The target was a DUF2969 domain-containing protein from Lactobacillaceae.

Target sequence: MRKKNQNFDVDLVEGDKQIQVLVDKKPVGHIEQADRGFVGYFGQQAVINQAKNQDEALQAILASFNLYQ

Starting nanobody, numbered sequentially along the chain: EVQLLESGGGEVQPGGSLRLSCAASGFTISSYAMSWYRQAPGKQREWVSTIMKGGNTYYAESVKGRFTISRDNAKNTLYLQMSSLRAEDTAVYYCATNLGPLVHLSPNGYDYWGQGTLVTVKP

Folding the sequences together gives this model.
């Protein structure tokens, strides 16, 4: 399936040390701060290790989500 | 009583700048994530920007690099600094919050909204 922009609802849950990412109310990953930037996880897999900010990590997680739909 | 009151809207030429304010009462703004939304005539309300409790910021792609969300905790006020304004930025702008850790990047599911402030970017 080709990757395309999809209409899905994204929610974030701010925790003490990480930001959970939900798509259509289901957990899909999280963002953590690390020494060299932000790490974005899709499930348990790091899909970006040195994001410049949390938004870049979020976009990497959403891109991974779209590939596995 | 929780209240959100937007101000700072007005008419502006393309390429111009405005700063929107959202004065909060009934809660401490620095304790929660705060968001801006906008709704153009005939369109669905769309997410613009969020500042998290921890200070990290997020932006819709359409405004990235042109808008800056911030807050002044001493004044209990959220801001949206808008620059390089375009006709497509014309909308009523709203601030919103859930008073909790859940942040929606869609317009649905927020418990508290302001009444909005109109921004018109002239052709």
């Amino acid at each position: 399936m080709r990757k395309k922009n999809q209409n899905f609802d994204v929610d974030l849950v701010e925790g003490d040390k990480q930001i959970q990412v939900l798509v259509d109310k289901k957990p899909v990953g999280h963002i953590e701060q690390a020494d060299r930037g932000f790490v974005g996880y899709f499930g348990q897999q790091a899909v970006i290790n040195q994001a410049k900010n949390q938004d870049e990590a979020l976009q990497a997680i959403l891109a991974s989500f779209n590939l596995y739909q | 009583e929780v209240q959100l009151l937007e101000s700072g809207g007005g008419e502006v030429q393309p390429g111009g700048s405005l700063r929107l304010s959202c004065a909060a009462s009934g809660f401490t703004i620095s304790s929660y994530a705060m968001s801006w939304y906008r709704q153009a005539p005939g369109k669905q309300r769309e997410w613009v920007s969020t500042i998290m409790k921890g200070g990290n910021t997020y932006y819709a792609e359409s405004v990235k690099g042109r808008f800056t969300i911030s807050r002044d905790n001493a004044k209990n006020t959220l801001y949206l600094q808008m620059s390089s304004l375009r006709a497509e930025d014309t909308a009523v702008y709203y601030c919103a919050t859930n008073l909790g850790p859940l942040v929606h990047l869609s317009p649905n599911g927020y418990d508290y909204w302001g009444q909005g402030t109109l921004v018109t970017v002239k052709p």

All structures, and all gains and losses in binding described here, were computed rather than measured.

The first variant carried V103F in the binder's CDR3, where valine formed a backbone-to-backbone hydrogen bond with target L12. It was predicted to bind more weakly than the starting design, which remained the reference. No reliable binding geometry emerged, but the aromatic ring may have disturbed the pairing of the backbones.

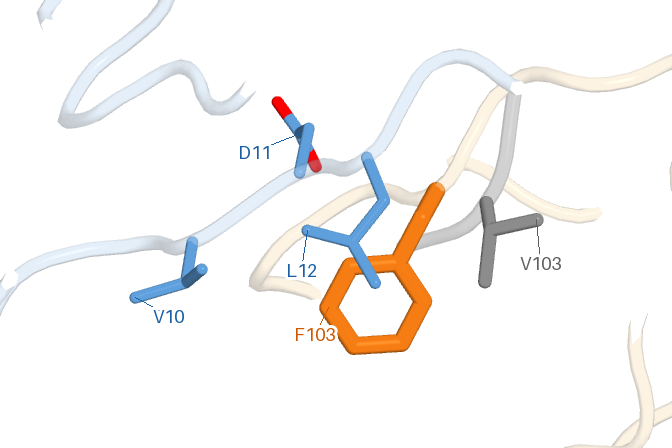
V103F overlaid on the reference pose near V10, D11 and L12, with the old side chain gray, the new one orange and target residues blue. Dashes in these pictures mark polar contacts in a single prediction; the description keeps to bonds found in a majority of the models.

In CDR2, M52L replaced a methionine that rested against target E14. Computed binding went up, and this variant became the reference. Leucine kept the E14 contact and also reached target I19, suggesting that its branched, nonpolar end fitted this part of the target's strands more closely.

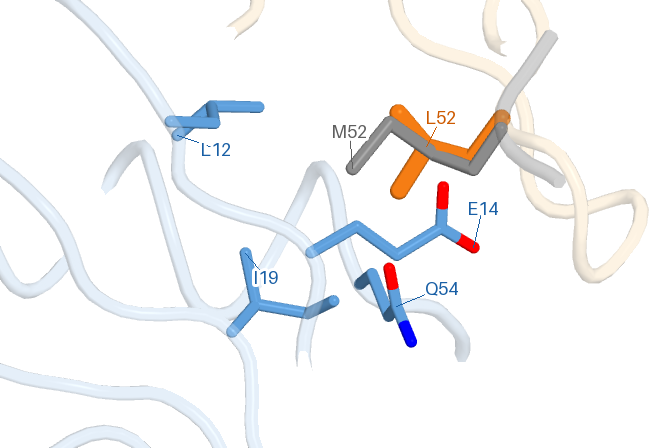
M52L with target L12, E14, I19 and Q54.

Y58S removed a CDR2 ring that lay against target L12 and the helical residues Q54, D55 and L58, from a tyrosine that also hydrogen-bonded to Q54. The calculation strongly disfavored the change. The complex could not be modelled with confidence, and serine was probably too small to bridge strand and helix.

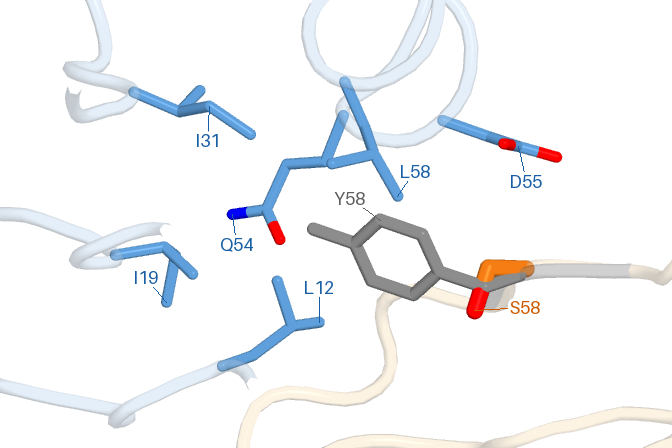
Y58S on the reference pose, with target L12, I19, I31, Q54, D55 and L58.

Y58P put proline in place of the same bridging tyrosine. This variant was expected to be a far weaker binder than the reference. Its placement was uncertain, but proline offers neither an aromatic surface nor a hydroxyl, and it may also have distorted the backbone.

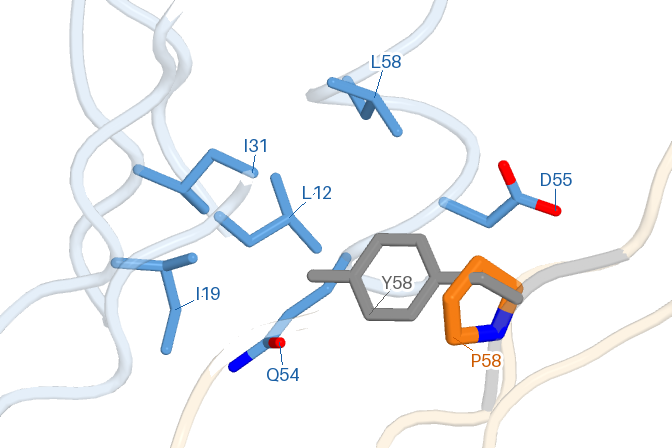
Y58P on the reference pose, beside target L12, Q54, D55 and L58.

In CDR1, A33K lengthened an alanine that only grazed target E14. Computed binding fell sharply, and no dependable pose was found. Although lysine could in principle pair with glutamate, there may have been too little room for it.

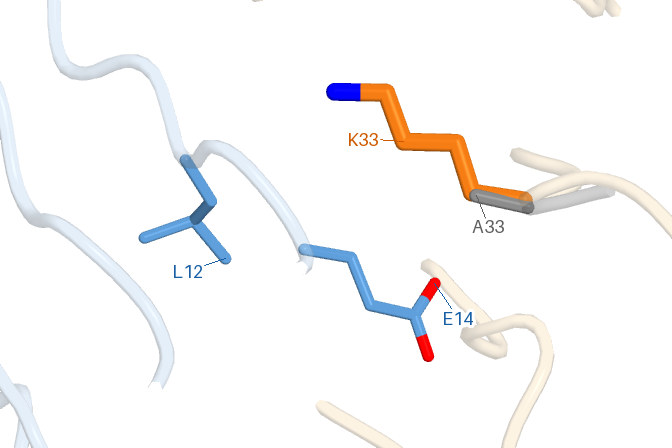
A33K superimposed on the reference pose near target L12 and E14.

S106H exchanged a CDR3 serine that contacted target D9 for histidine. The variant was predicted to bind more tightly and became the reference, now carrying M52L/S106H. Histidine stayed against D9 and added a hydrogen bond to target D11, so its longer, polar side chain probably suited the spacing of these aspartates.

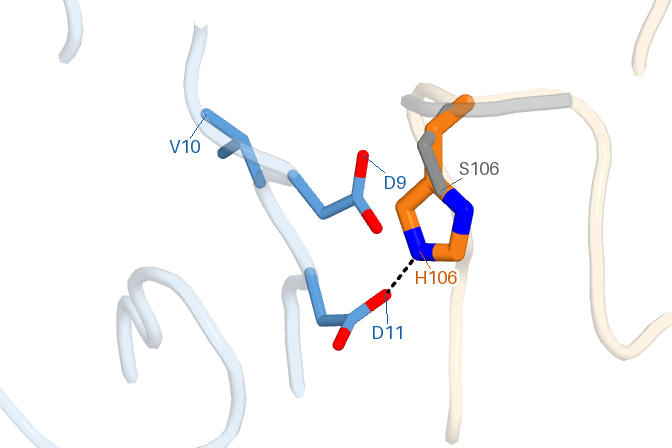
S106H with target D9, V10 and D11.

L52N introduced an amide where the binder's leucine touched target E14 and I19. The change was predicted to diminish binding greatly. Its contacts could not be assigned, but asparagine is close to leucine in size, which pointed to lost nonpolar packing as the likely cause.

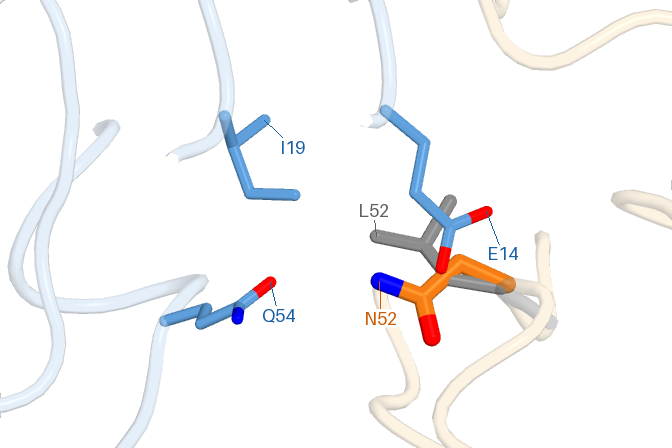
L52N on the reference pose, with target E14, I19 and Q54.

H106R substituted arginine for the histidine that lay against target D9 and hydrogen-bonded to D11. It was heavily disfavored by the calculation, which gave no trustworthy complex. A positive charge was apparently not enough beside these acidic residues, and histidine's compact shape may have mattered more.

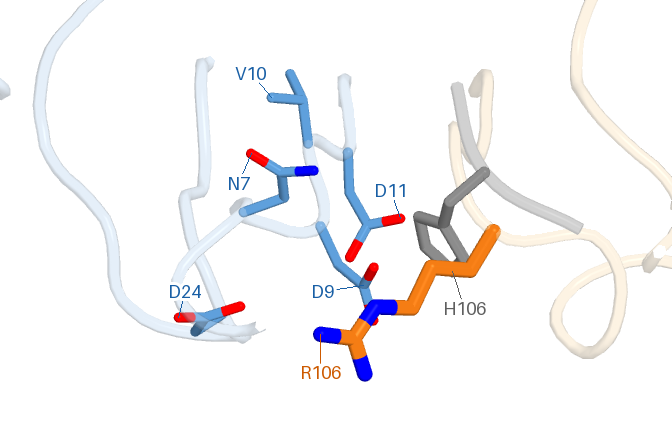
H106R overlaid on the reference pose near target N7, D9, V10, D11 and D24.

H104M altered the other CDR3 histidine hydrogen-bonded to target D11. The variant was predicted to bind much more weakly, and its position on the target was unresolved. Methionine's side chain cannot donate a hydrogen bond, which plausibly deprived D11 of a partner.

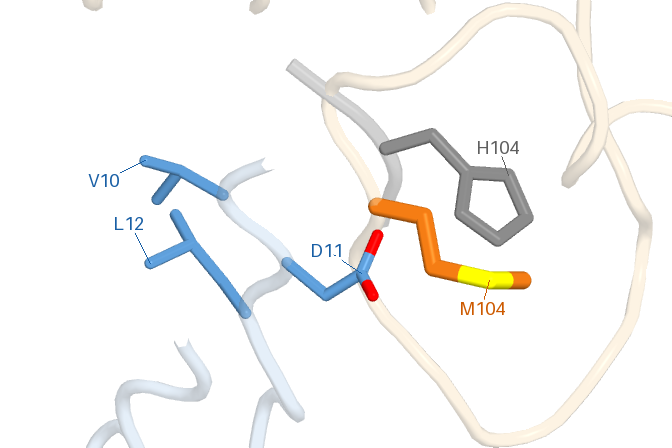
H104M on the reference pose, beside target V10, D11 and L12.

A33R placed arginine at the binder alanine that lightly brushed target E14. Computed binding dropped steeply, with no well-defined pose. As with lysine, the cost of accommodating a long side chain seemed to outweigh any attraction to E14.

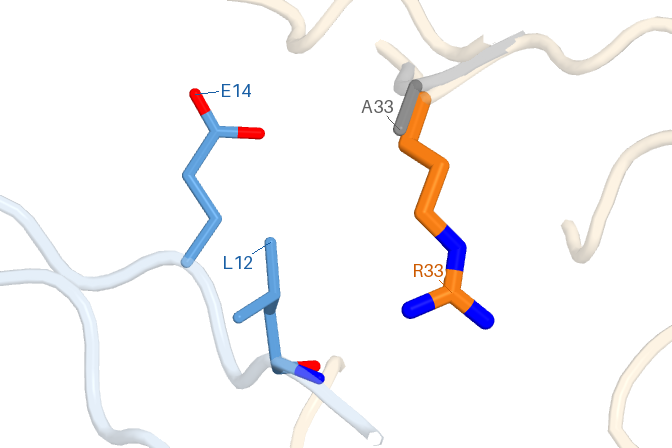
A33R superimposed on the reference pose near target L12 and E14.

V103I added a carbon to the valine that, in the current reference, both paired with the backbone of target L12 and nestled against that residue. The result was expected to be a much weaker binder, and its contacts were uncertain. A close fit around valine was plausible, although size alone could not explain why phenylalanine had cost less in the starting design.

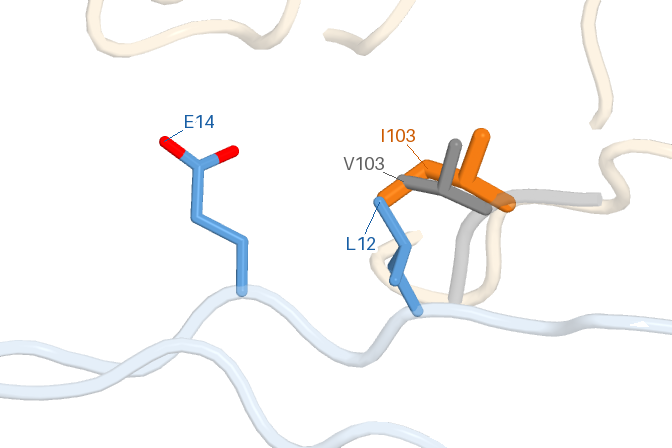
V103I with target L12 and E14.

A33Y brought an uncharged aromatic ring to the position where alanine made marginal contact with target E14. The calculation strongly disfavored it and settled on no reliable arrangement. Taken with lysine and arginine, this suggested that bulk, more than charge, was the difficulty here.

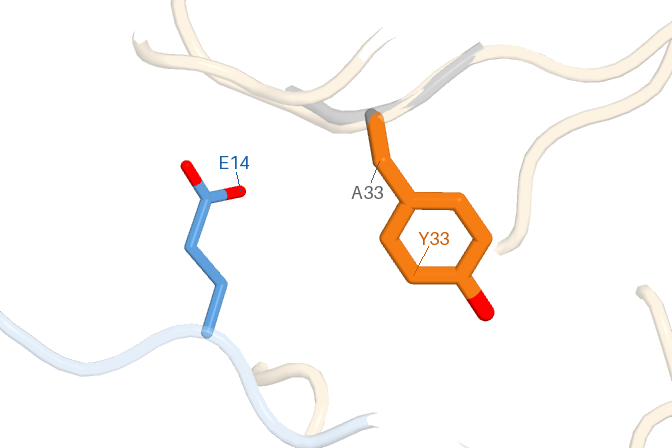
A33Y on the reference pose, beside target E14.

G54S gave a side chain to a CDR2 glycine whose backbone hydrogen-bonded to target E14. The change was predicted to boost binding and joined M52L/S106H in the reference. Serine preserved the backbone bond and added its own to E14, so the small hydroxyl probably helped the loop hold the glutamate.

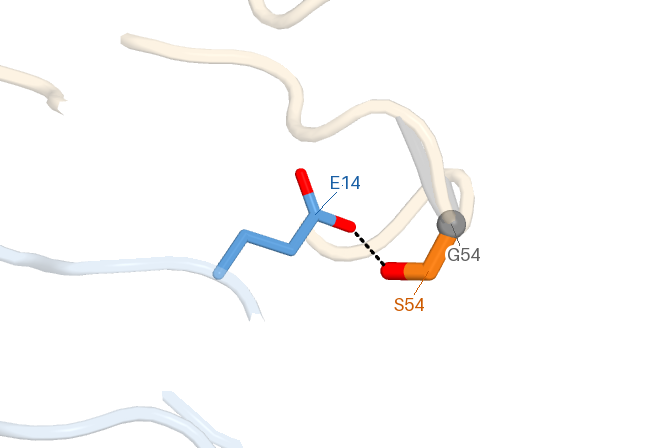
G54S with target E14.

Y58W enlarged the binder ring that touched target L12, Q54, D55 and L58, replacing the tyrosine hydrogen-bonded to Q54. Computed binding went down substantially, and the pose was in doubt. Aromatic character alone thus seemed insufficient, perhaps because the site required tyrosine's particular outline or its hydroxyl.

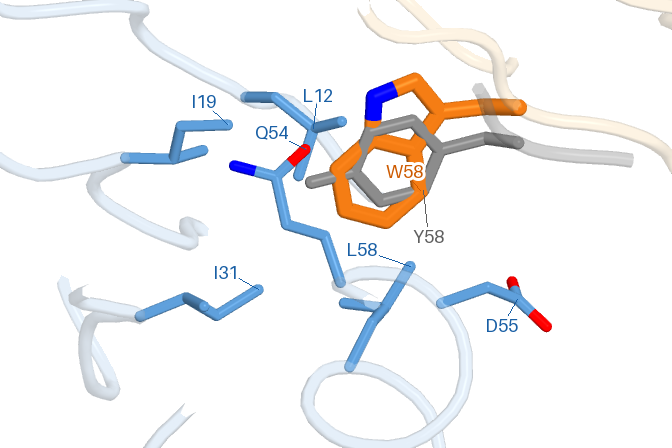
Y58W with target L12, I19, I31, Q54, D55 and L58.

In CDR3, P101Y replaced a proline whose backbone was hydrogen-bonded to that of target E14. The variant was predicted to bind far more weakly. No secure model showed why, but proline's rigid ring may have held the loop in a shape suited to backbone pairing.

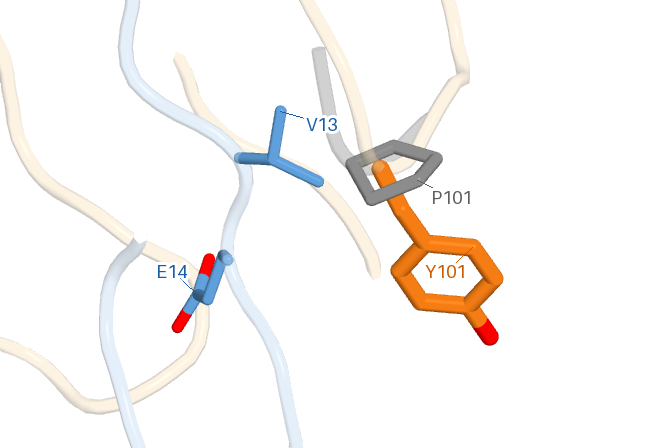
P101Y overlaid on the reference pose near target V13 and E14.

V103L exchanged the valine that lay against target L12 and paired with its backbone for leucine. This change was predicted to diminish binding severely, and no convincing complex was obtained. Every larger residue tried here was therefore disfavored, consistent with a preference for valine's shape, though the contacts did not explain the differing penalties.

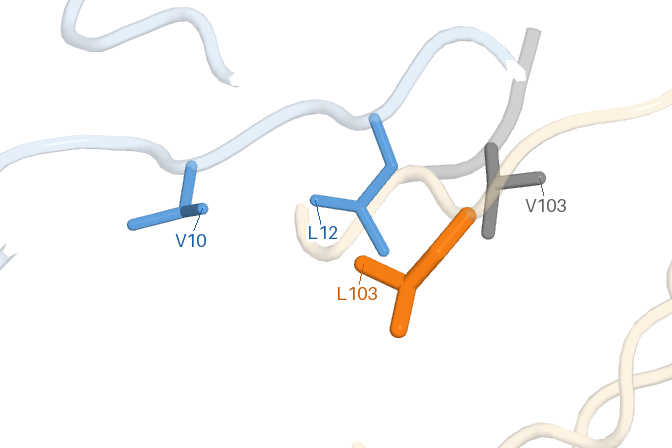
V103L on the reference pose, beside target V10 and L12.

The best design overall carried M52L/G54S/S106H. It was predicted to bind far more tightly than the starting nanobody, and its interface was modelled with confidence.

Final sequence: EVQLLESGGGEVQPGGSLRLSCAASGFTISSYAMSWYRQAPGKQREWVSTILKSGNTYYAESVKGRFTISRDNAKNTLYLQMSSLRAEDTAVYYCATNLGPLVHLHPNGYDYWGQGTLVTVKP

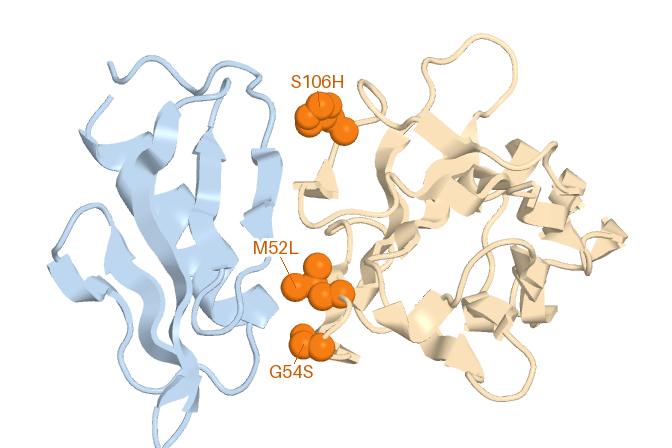
The final complex, with the target pale blue, the binder pale orange and the side chains of M52L/G54S/S106H as orange spheres.

The predictions favored a binder whose CDR3 ran along a strand of the target, with the backbones of P101, V103 and L105 bonded to target E14, L12 and V10, respectively. Proline was preferred at binder position 101 and the compact valine at 103. Histidines at 104 and 106 supplied hydrogen bonds to target D11, against which binder L102 also rested.

In CDR2, the calculation favored a branched, nonpolar leucine at 52 against target E14 and I19, a small hydrogen-bonding serine at 54 that joined the backbone of binder K53 in holding E14, and tyrosine at 58 between target L12 and the helix. Binder N56 contacted target Q54, while the backbone of binder Y59 and a salt bridge from framework K64 engaged target D55, although no variant tested these positions.

The predictions argued against bulky residues at binder position 33, larger side chains at 103, a polar amide at 52, arginine at 106, and the loss of Y58, P101 or H104. Positive charge placed near the target's acidic residues did not help in any variant tried. What the predictions favored were modest changes that kept an existing contact while adding nonpolar packing or a hydrogen bond.